Engineer: What surface of the target does this minibinder cover?

Analyst: It covers the edge of a beta strand and the neighboring helix on a dodecin domain-containing protein from the Terrabacteria group. The binder's third strand pairs with that edge, and its second helix lies against the target's helix. All structures and binding outcomes here are computer predictions, not measurements.

Engineer: The target sequence is: MSEKQDHVPGAVVRISEIVGSSPNSFSDAVRNAVQAAAQTVRGIRGVEVIGSNADVDENGNLSLYKVHCKIAFVVER

The 85-residue starting binder is: SPYRFTRRQRRALRRLLRRTRRQLRRRGVTRPFTVRAVPVSPDRYKVVFRQGRFTFRWILPMVGDPAAPDFQIRDLVNAIVRLRQ

In silico complex, binder last:
Amino acid sequence: MSEKQDHVPGAVVRISEIVGSSPNSFSDAVRNAVQAAAQTVRGIRGVEVIGSNADVDENGNLSLYKVHCKIAFVVER
Amino acid sequence: SPYRFTRRQRRALRRLLRRTRRQLRRRGVTRPFTVRAVPVSPDRYKVVFRQGRFTFRWILPMVGDPAAPDFQIRDLVNAIVRLRQ
């Protein structure tokens, strides 16, 4: 159970759910989601991308990349 | 009854993971890490990256027959590099 090996014994880990987006790429959308979460939480230990999708413009190009993320962080105290 | 990878899926995922590891090292992810694939359902799998205390997971559409799309490798590598730099 590799996911559980990141936890300090007795530590509380919270999950925040966020959708990131980017006009450029899925990877940039992930970074945007993590950066947004980092503005309000500290101690991010992991990210799980649950799903991804994109808007398509009228020319058939991907116009907005979206990722659904769960972000795990340690609760201090 | 957890889903198990078929023989074709295992072959495709082994190739995808090998290329992902190679590209990560080439892009500067050189501290020890692991990357593996975990089955989720017939049409989904999860890539699990670990380095130290950091874990990154991405649930992705199953790579079928033929081999995994290059987009999955590119997206995985770019995301991990950006999170670990």

Each mutant is compared with the parent sequence, meaning the best design so far. In the binder's third strand, F54 rests against target R45 and G46. Is F to E at position 54 likely to strengthen binding?

Analyst: No, it probably weakens it greatly, and the mutant has no reliably predicted bound arrangement. A charged carboxylate is presumably a poor substitute for a ring that covers the flat surface around a glycine.

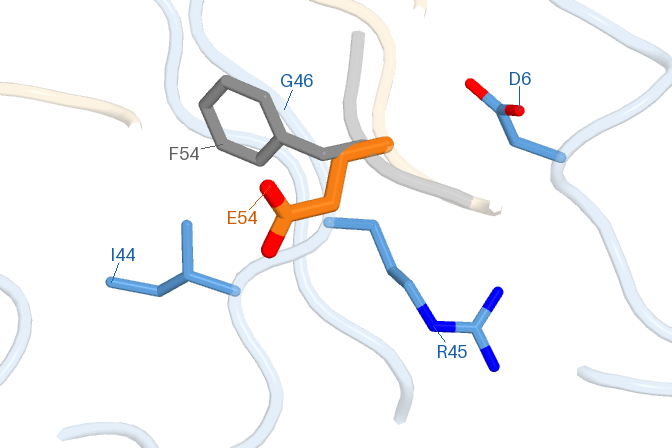
F to E at position 54, overlaid on the parent's pose, with the old side chain gray, the new one orange and target D6, I44, R45 and G46 blue. Throughout, dashed lines are the polar contacts of just the one model drawn; the discussion ignores those that don't recur across predictions.

Engineer: D75, in the binder's second helix, touches target F26. Is it correct that D to E at position 75 outperforms the parent sequence in predicted binding?

Analyst: Correct, by a wide margin, and the mutation is carried forward. E75 hydrogen bonds to the backbone of target F26 and S27, and to the S27 side chain, while binder F71 gains contact with F26. The extra methylene probably lets the carboxylate reach the start of the target helix, where exposed backbone amides welcome a negative charge.

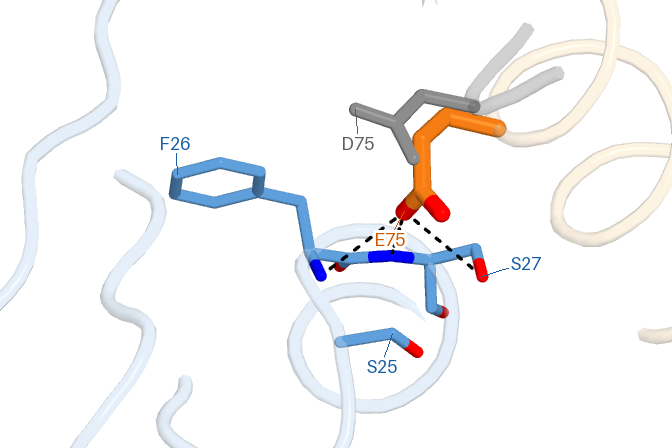
D to E at position 75, with target S25, F26 and S27.

Engineer: On the same binder helix, A79 sits against target S27. Does A to L at position 79 improve predicted binding?

Analyst: No, it is predicted to bind far worse. The mutant cannot be placed on the target with confidence. The helices may approach too closely here to admit leucine.

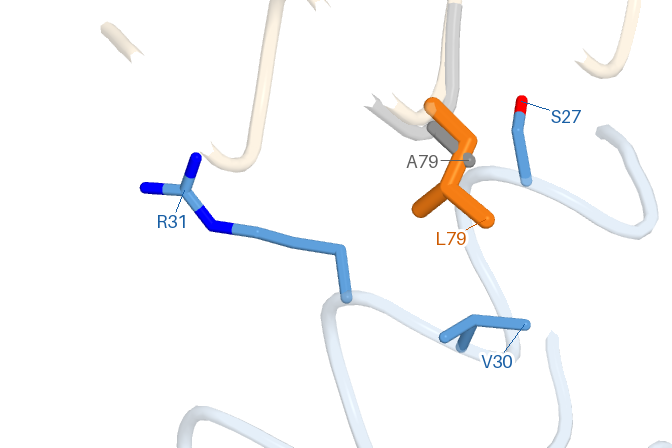
A to L at position 79, with target S27, V30 and R31.

Engineer: I only have budget for mutants expected to improve binding. F56, in the binder's third strand, contacts target V47 and V49. Does F to I at position 56 qualify?

Analyst: It doesn't; predicted binding goes down. I56 keeps V47 but loses V49. Isoleucine is hydrophobic too, but its branched shape seems to fit across the valines less well than a phenyl ring.

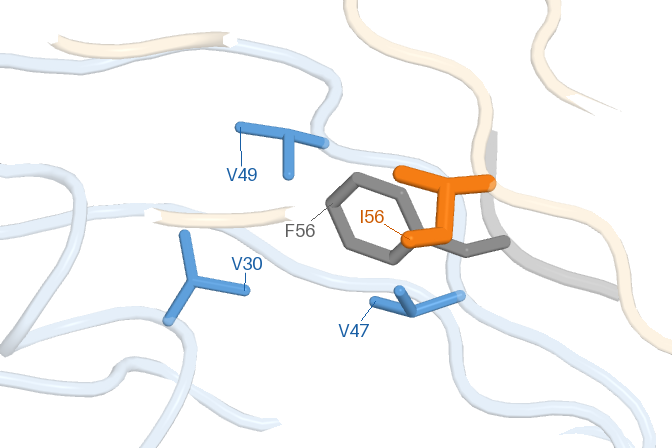
F to I at position 56, with target V30, V47 and V49.

Engineer: Further along that strand, binder W58 nestles among target F26, V30 and V49. Is W to A at position 58 likely to strengthen binding?

Analyst: No, it probably weakens it severely. No dependable complex emerges, plausibly because a methyl group cannot fill the hydrophobic space between the target's helix and strand.

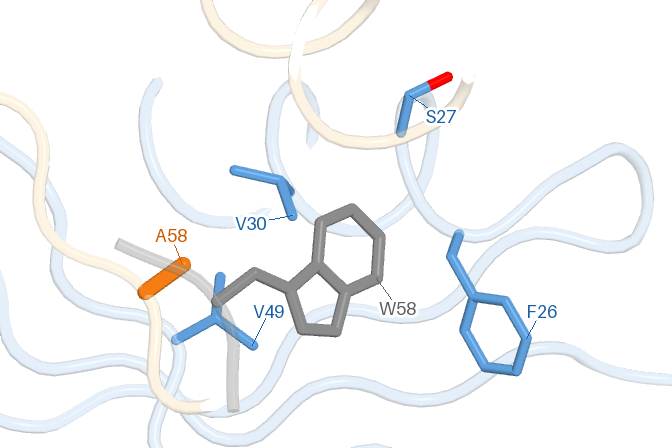
W to A at position 58, with target F26, S27, V30 and V49.

Engineer: Binder E75 hydrogen bonds to target F26 and S27. Is it correct to expect E to S at position 75 to outperform the parent sequence?

Analyst: No, it is predicted to underperform badly, and its placement is uncertain. Serine can form hydrogen bonds, but it is uncharged and, like aspartate, probably too short to reach these partners.

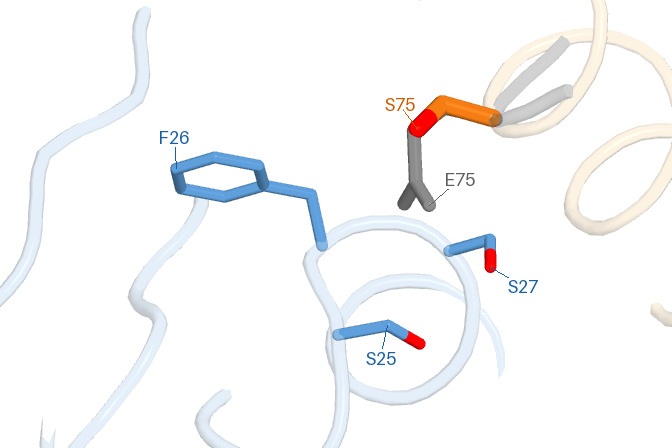
E to S at position 75, overlaid on the parent's pose, with target S25, F26 and S27.

Engineer: R84, in the binder's second helix, makes no consistent contact with the target. Does R to V at position 84 make predicted binding better?

Analyst: Yes, predicted binding goes up, and this mutant becomes the parent sequence. V84 has no consistent target contact either, although binder F54 now touches target V47. The effect may be indirect; the contacts don't establish a cause.

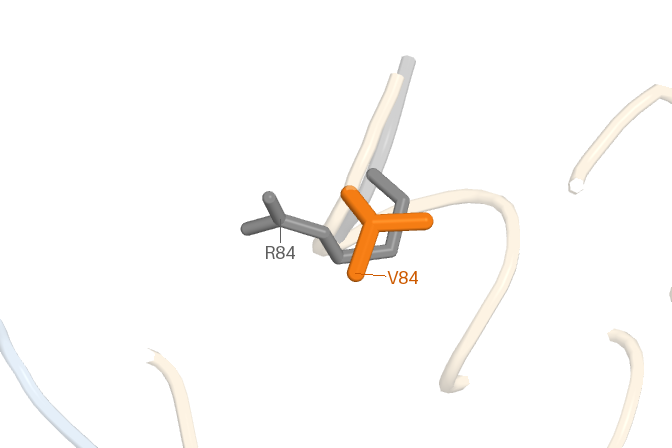
R to V at position 84, with no target residue near enough to be drawn.

Engineer: Binder F56 spans target V47 and V49. Does F to A at position 56 qualify for my budget?

Analyst: It doesn't; computed binding drops sharply. A56 only grazes V47, binder F54 loses V47, and binder W58 loses target F26 and V30. Binder R82 gains packing against target S27 and D28 and a salt bridge to D28, without making up the loss. The phenyl ring may support its neighbors' packing as well as its own.

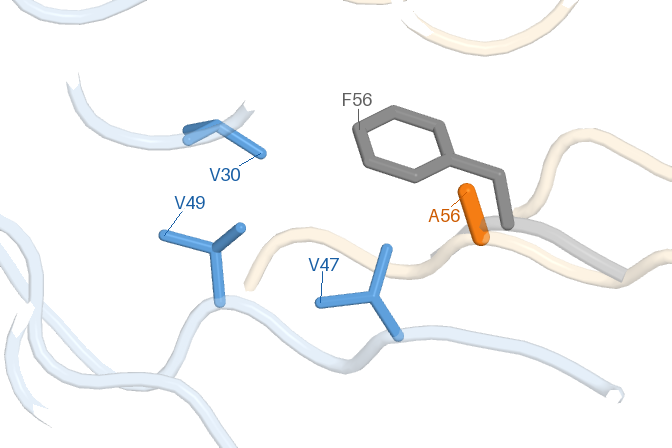
F to A at position 56, with target V30, V47 and V49.

Engineer: R53, in a binder loop, lies against target R45, bringing positive charges together. Is R to D at position 53 likely to strengthen binding?

Analyst: No, it is probably neutral, so R53 stays. D53 merely brushes target K4, Q5, H7 and R45. Repulsion here may cost little to begin with, perhaps because water screens the charges.

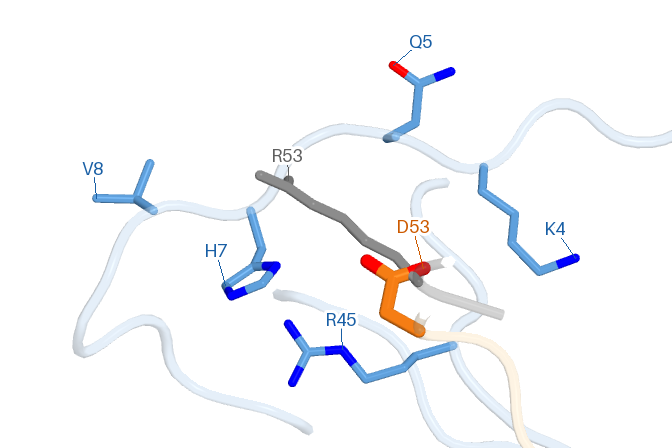
R to D at position 53, with target K4, Q5, H7, V8 and R45.

Engineer: Returning to binder F56 and its contacts with target V47 and V49, is it correct that F to M at position 56 is predicted to outperform the parent sequence?

Analyst: No, it is expected to underperform. M56 retains only V47, and binder F54 loses its own contact with that valine. A flexible hydrophobic chain apparently cannot reproduce the ring's broad, rigid face.

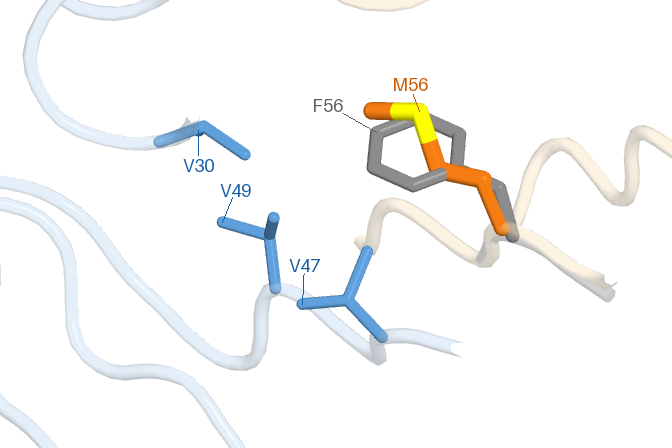
F to M at position 56, with target V30, V47 and V49.

Engineer: Binder W58 touches target F26, V30 and V49. Does W to L at position 58 improve modelled binding?

Analyst: No, modelled binding is much worse. L58 keeps V49 but misses both helix residues. Binder R82 trades its hydrogen bond to target S27 for packing against S27 and D28 and a salt bridge with D28. Leucine is probably too small to link the target's strand and helix.

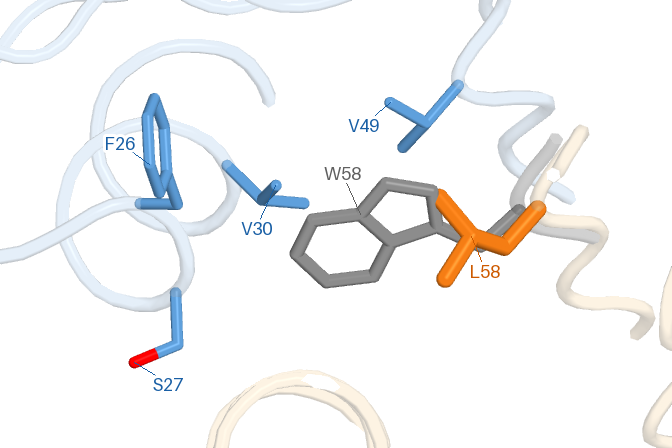
W to L at position 58, with target F26, S27, V30 and V49.

Engineer: T55, in the binder's third strand, forms backbone hydrogen bonds with target R45 and V47. Does T to Y at position 55 earn a place in my budget?

Analyst: It does; predicted binding goes up, and the mutation joins the parent sequence. Y55 preserves those bonds and adds packing against target R45, G46, V47 and A72, though binder F54 loses V47. The ring likely helps by covering surface that threonine leaves unused.

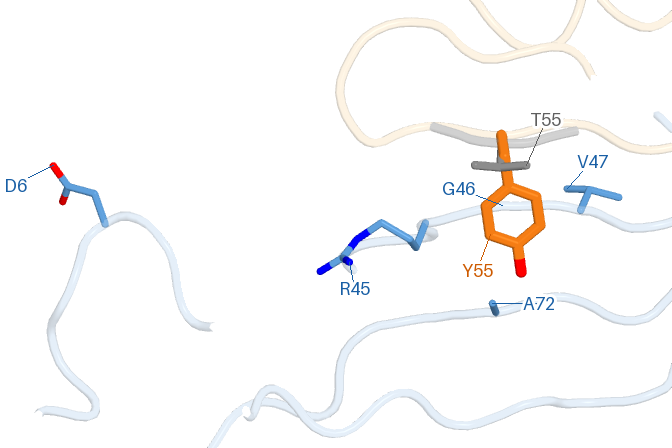
T to Y at position 55, with target D6, R45, G46, V47 and A72.

Engineer: Binder R53 remains near the like charge of target R45. Is R to E at position 53 likely to strengthen binding?

Analyst: No, it is probably neutral, and the parent sequence stands. E53 does form a salt bridge with R45. Taken with the aspartate mutant, this suggests that charge matters little here, as is common for pairs exposed to water.

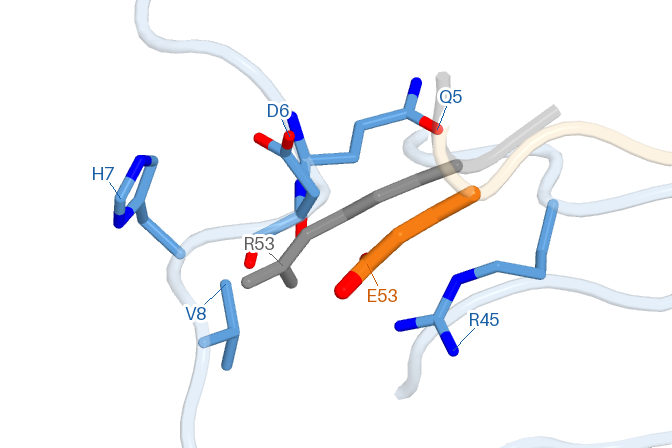
R to E at position 53, with target Q5, D6, H7, V8 and R45.

Engineer: R82, in the binder's second helix, hydrogen bonds to target S27 and leans on the similarly charged target R31. Is it correct to expect R to Y at position 82 to outperform the parent sequence?

Analyst: No, predicted performance is on par, so R82 is kept. Y82 contacts target R31 and V34, and binder L83 gains target V47, but the hydrogen bond and binder A79's contact with S27 disappear. Added packing and reduced repulsion may roughly balance those losses.

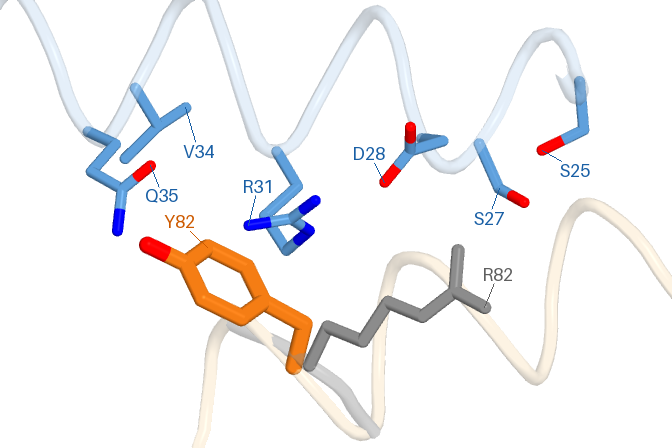
R to Y at position 82, with target S25, S27, D28, R31, V34 and Q35.

Engineer: With binder W58 contacting target F26, V30 and V49, does W to Y at position 58 make predicted binding better?

Analyst: No, it is predicted to bind worse. Y58 holds on to V49 alone. The setback is milder than with leucine or alanine, so an aromatic ring may partly substitute, but reaching the helix seems to take tryptophan's larger indole.

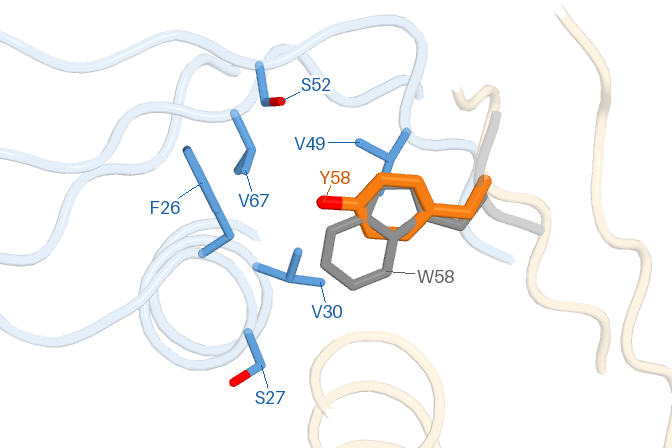
W to Y at position 58, with target F26, S27, V30, V49, S52 and V67.

Engineer: Binder F56 still lies across target V47 and V49. Does F to W at position 56 qualify as an expected improvement?

Analyst: It doesn't; predicted binding falls steeply. Yet W56 keeps both valines and adds target V30, and binder R82 gains a salt bridge with target D28. The contacts don't explain the drop, though the bulkier ring might strain the fit.

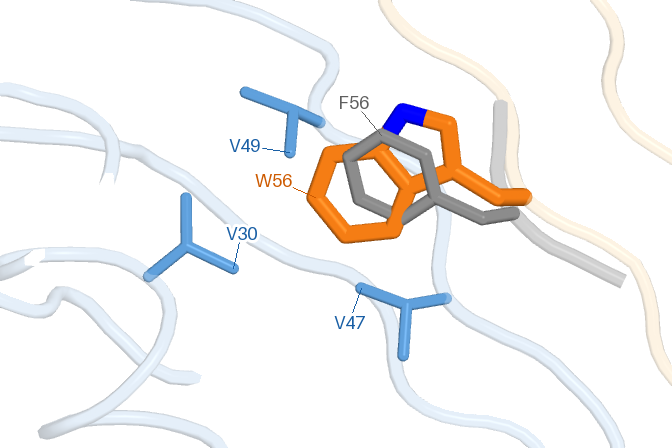
F to W at position 56, with target V30, V47 and V49.

Engineer: Which design comes out best overall?

Analyst: The one combining D to E at position 75, R to V at position 84 and T to Y at position 55. It is predicted to bind far better than the start, with a confidently modelled interface. Its sequence is: SPYRFTRRQRRALRRLLRRTRRQLRRRGVTRPFTVRAVPVSPDRYKVVFRQGRFYFRWILPMVGDPAAPDFQIRELVNAIVRLVQ

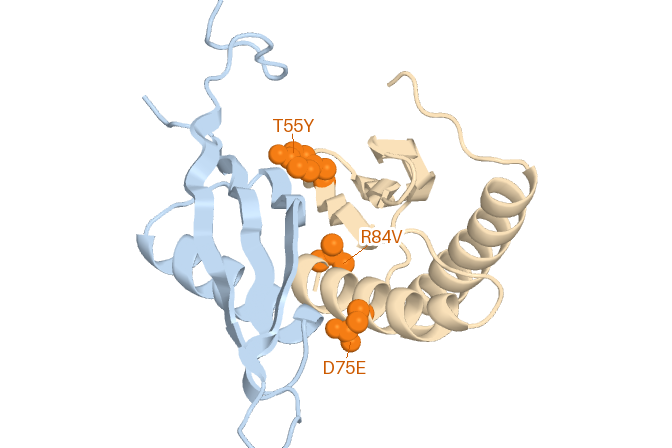
The final complex, with the target pale blue, the binder pale orange and side chains that differ from the start as orange spheres.

Engineer: What does this target want from a binder?

Analyst: The predictions favor a strand whose backbone at binder positions 55, 57 and 59 pairs with target R45, V47 and V49, with aromatic side chains along it. Binder F54 and Y55 cover the region around target G46, F56 spans the strand's valines, and W58 reaches across to the target helix. On the binder's helix, they favor glutamate at 75 to hydrogen bond with target F26 and S27, and a small alanine at 79. Valine is preferred to arginine at 84, for unclear reasons.

They argue against glutamate at binder position 54, shorter side chains at 75, bulk at 79 and smaller residues at 58. At 56, phenylalanine beats smaller, more flexible and larger alternatives, so shape appears to matter more than added contact. Removing like-charge pairs at 53 or 82 brings no predicted gain.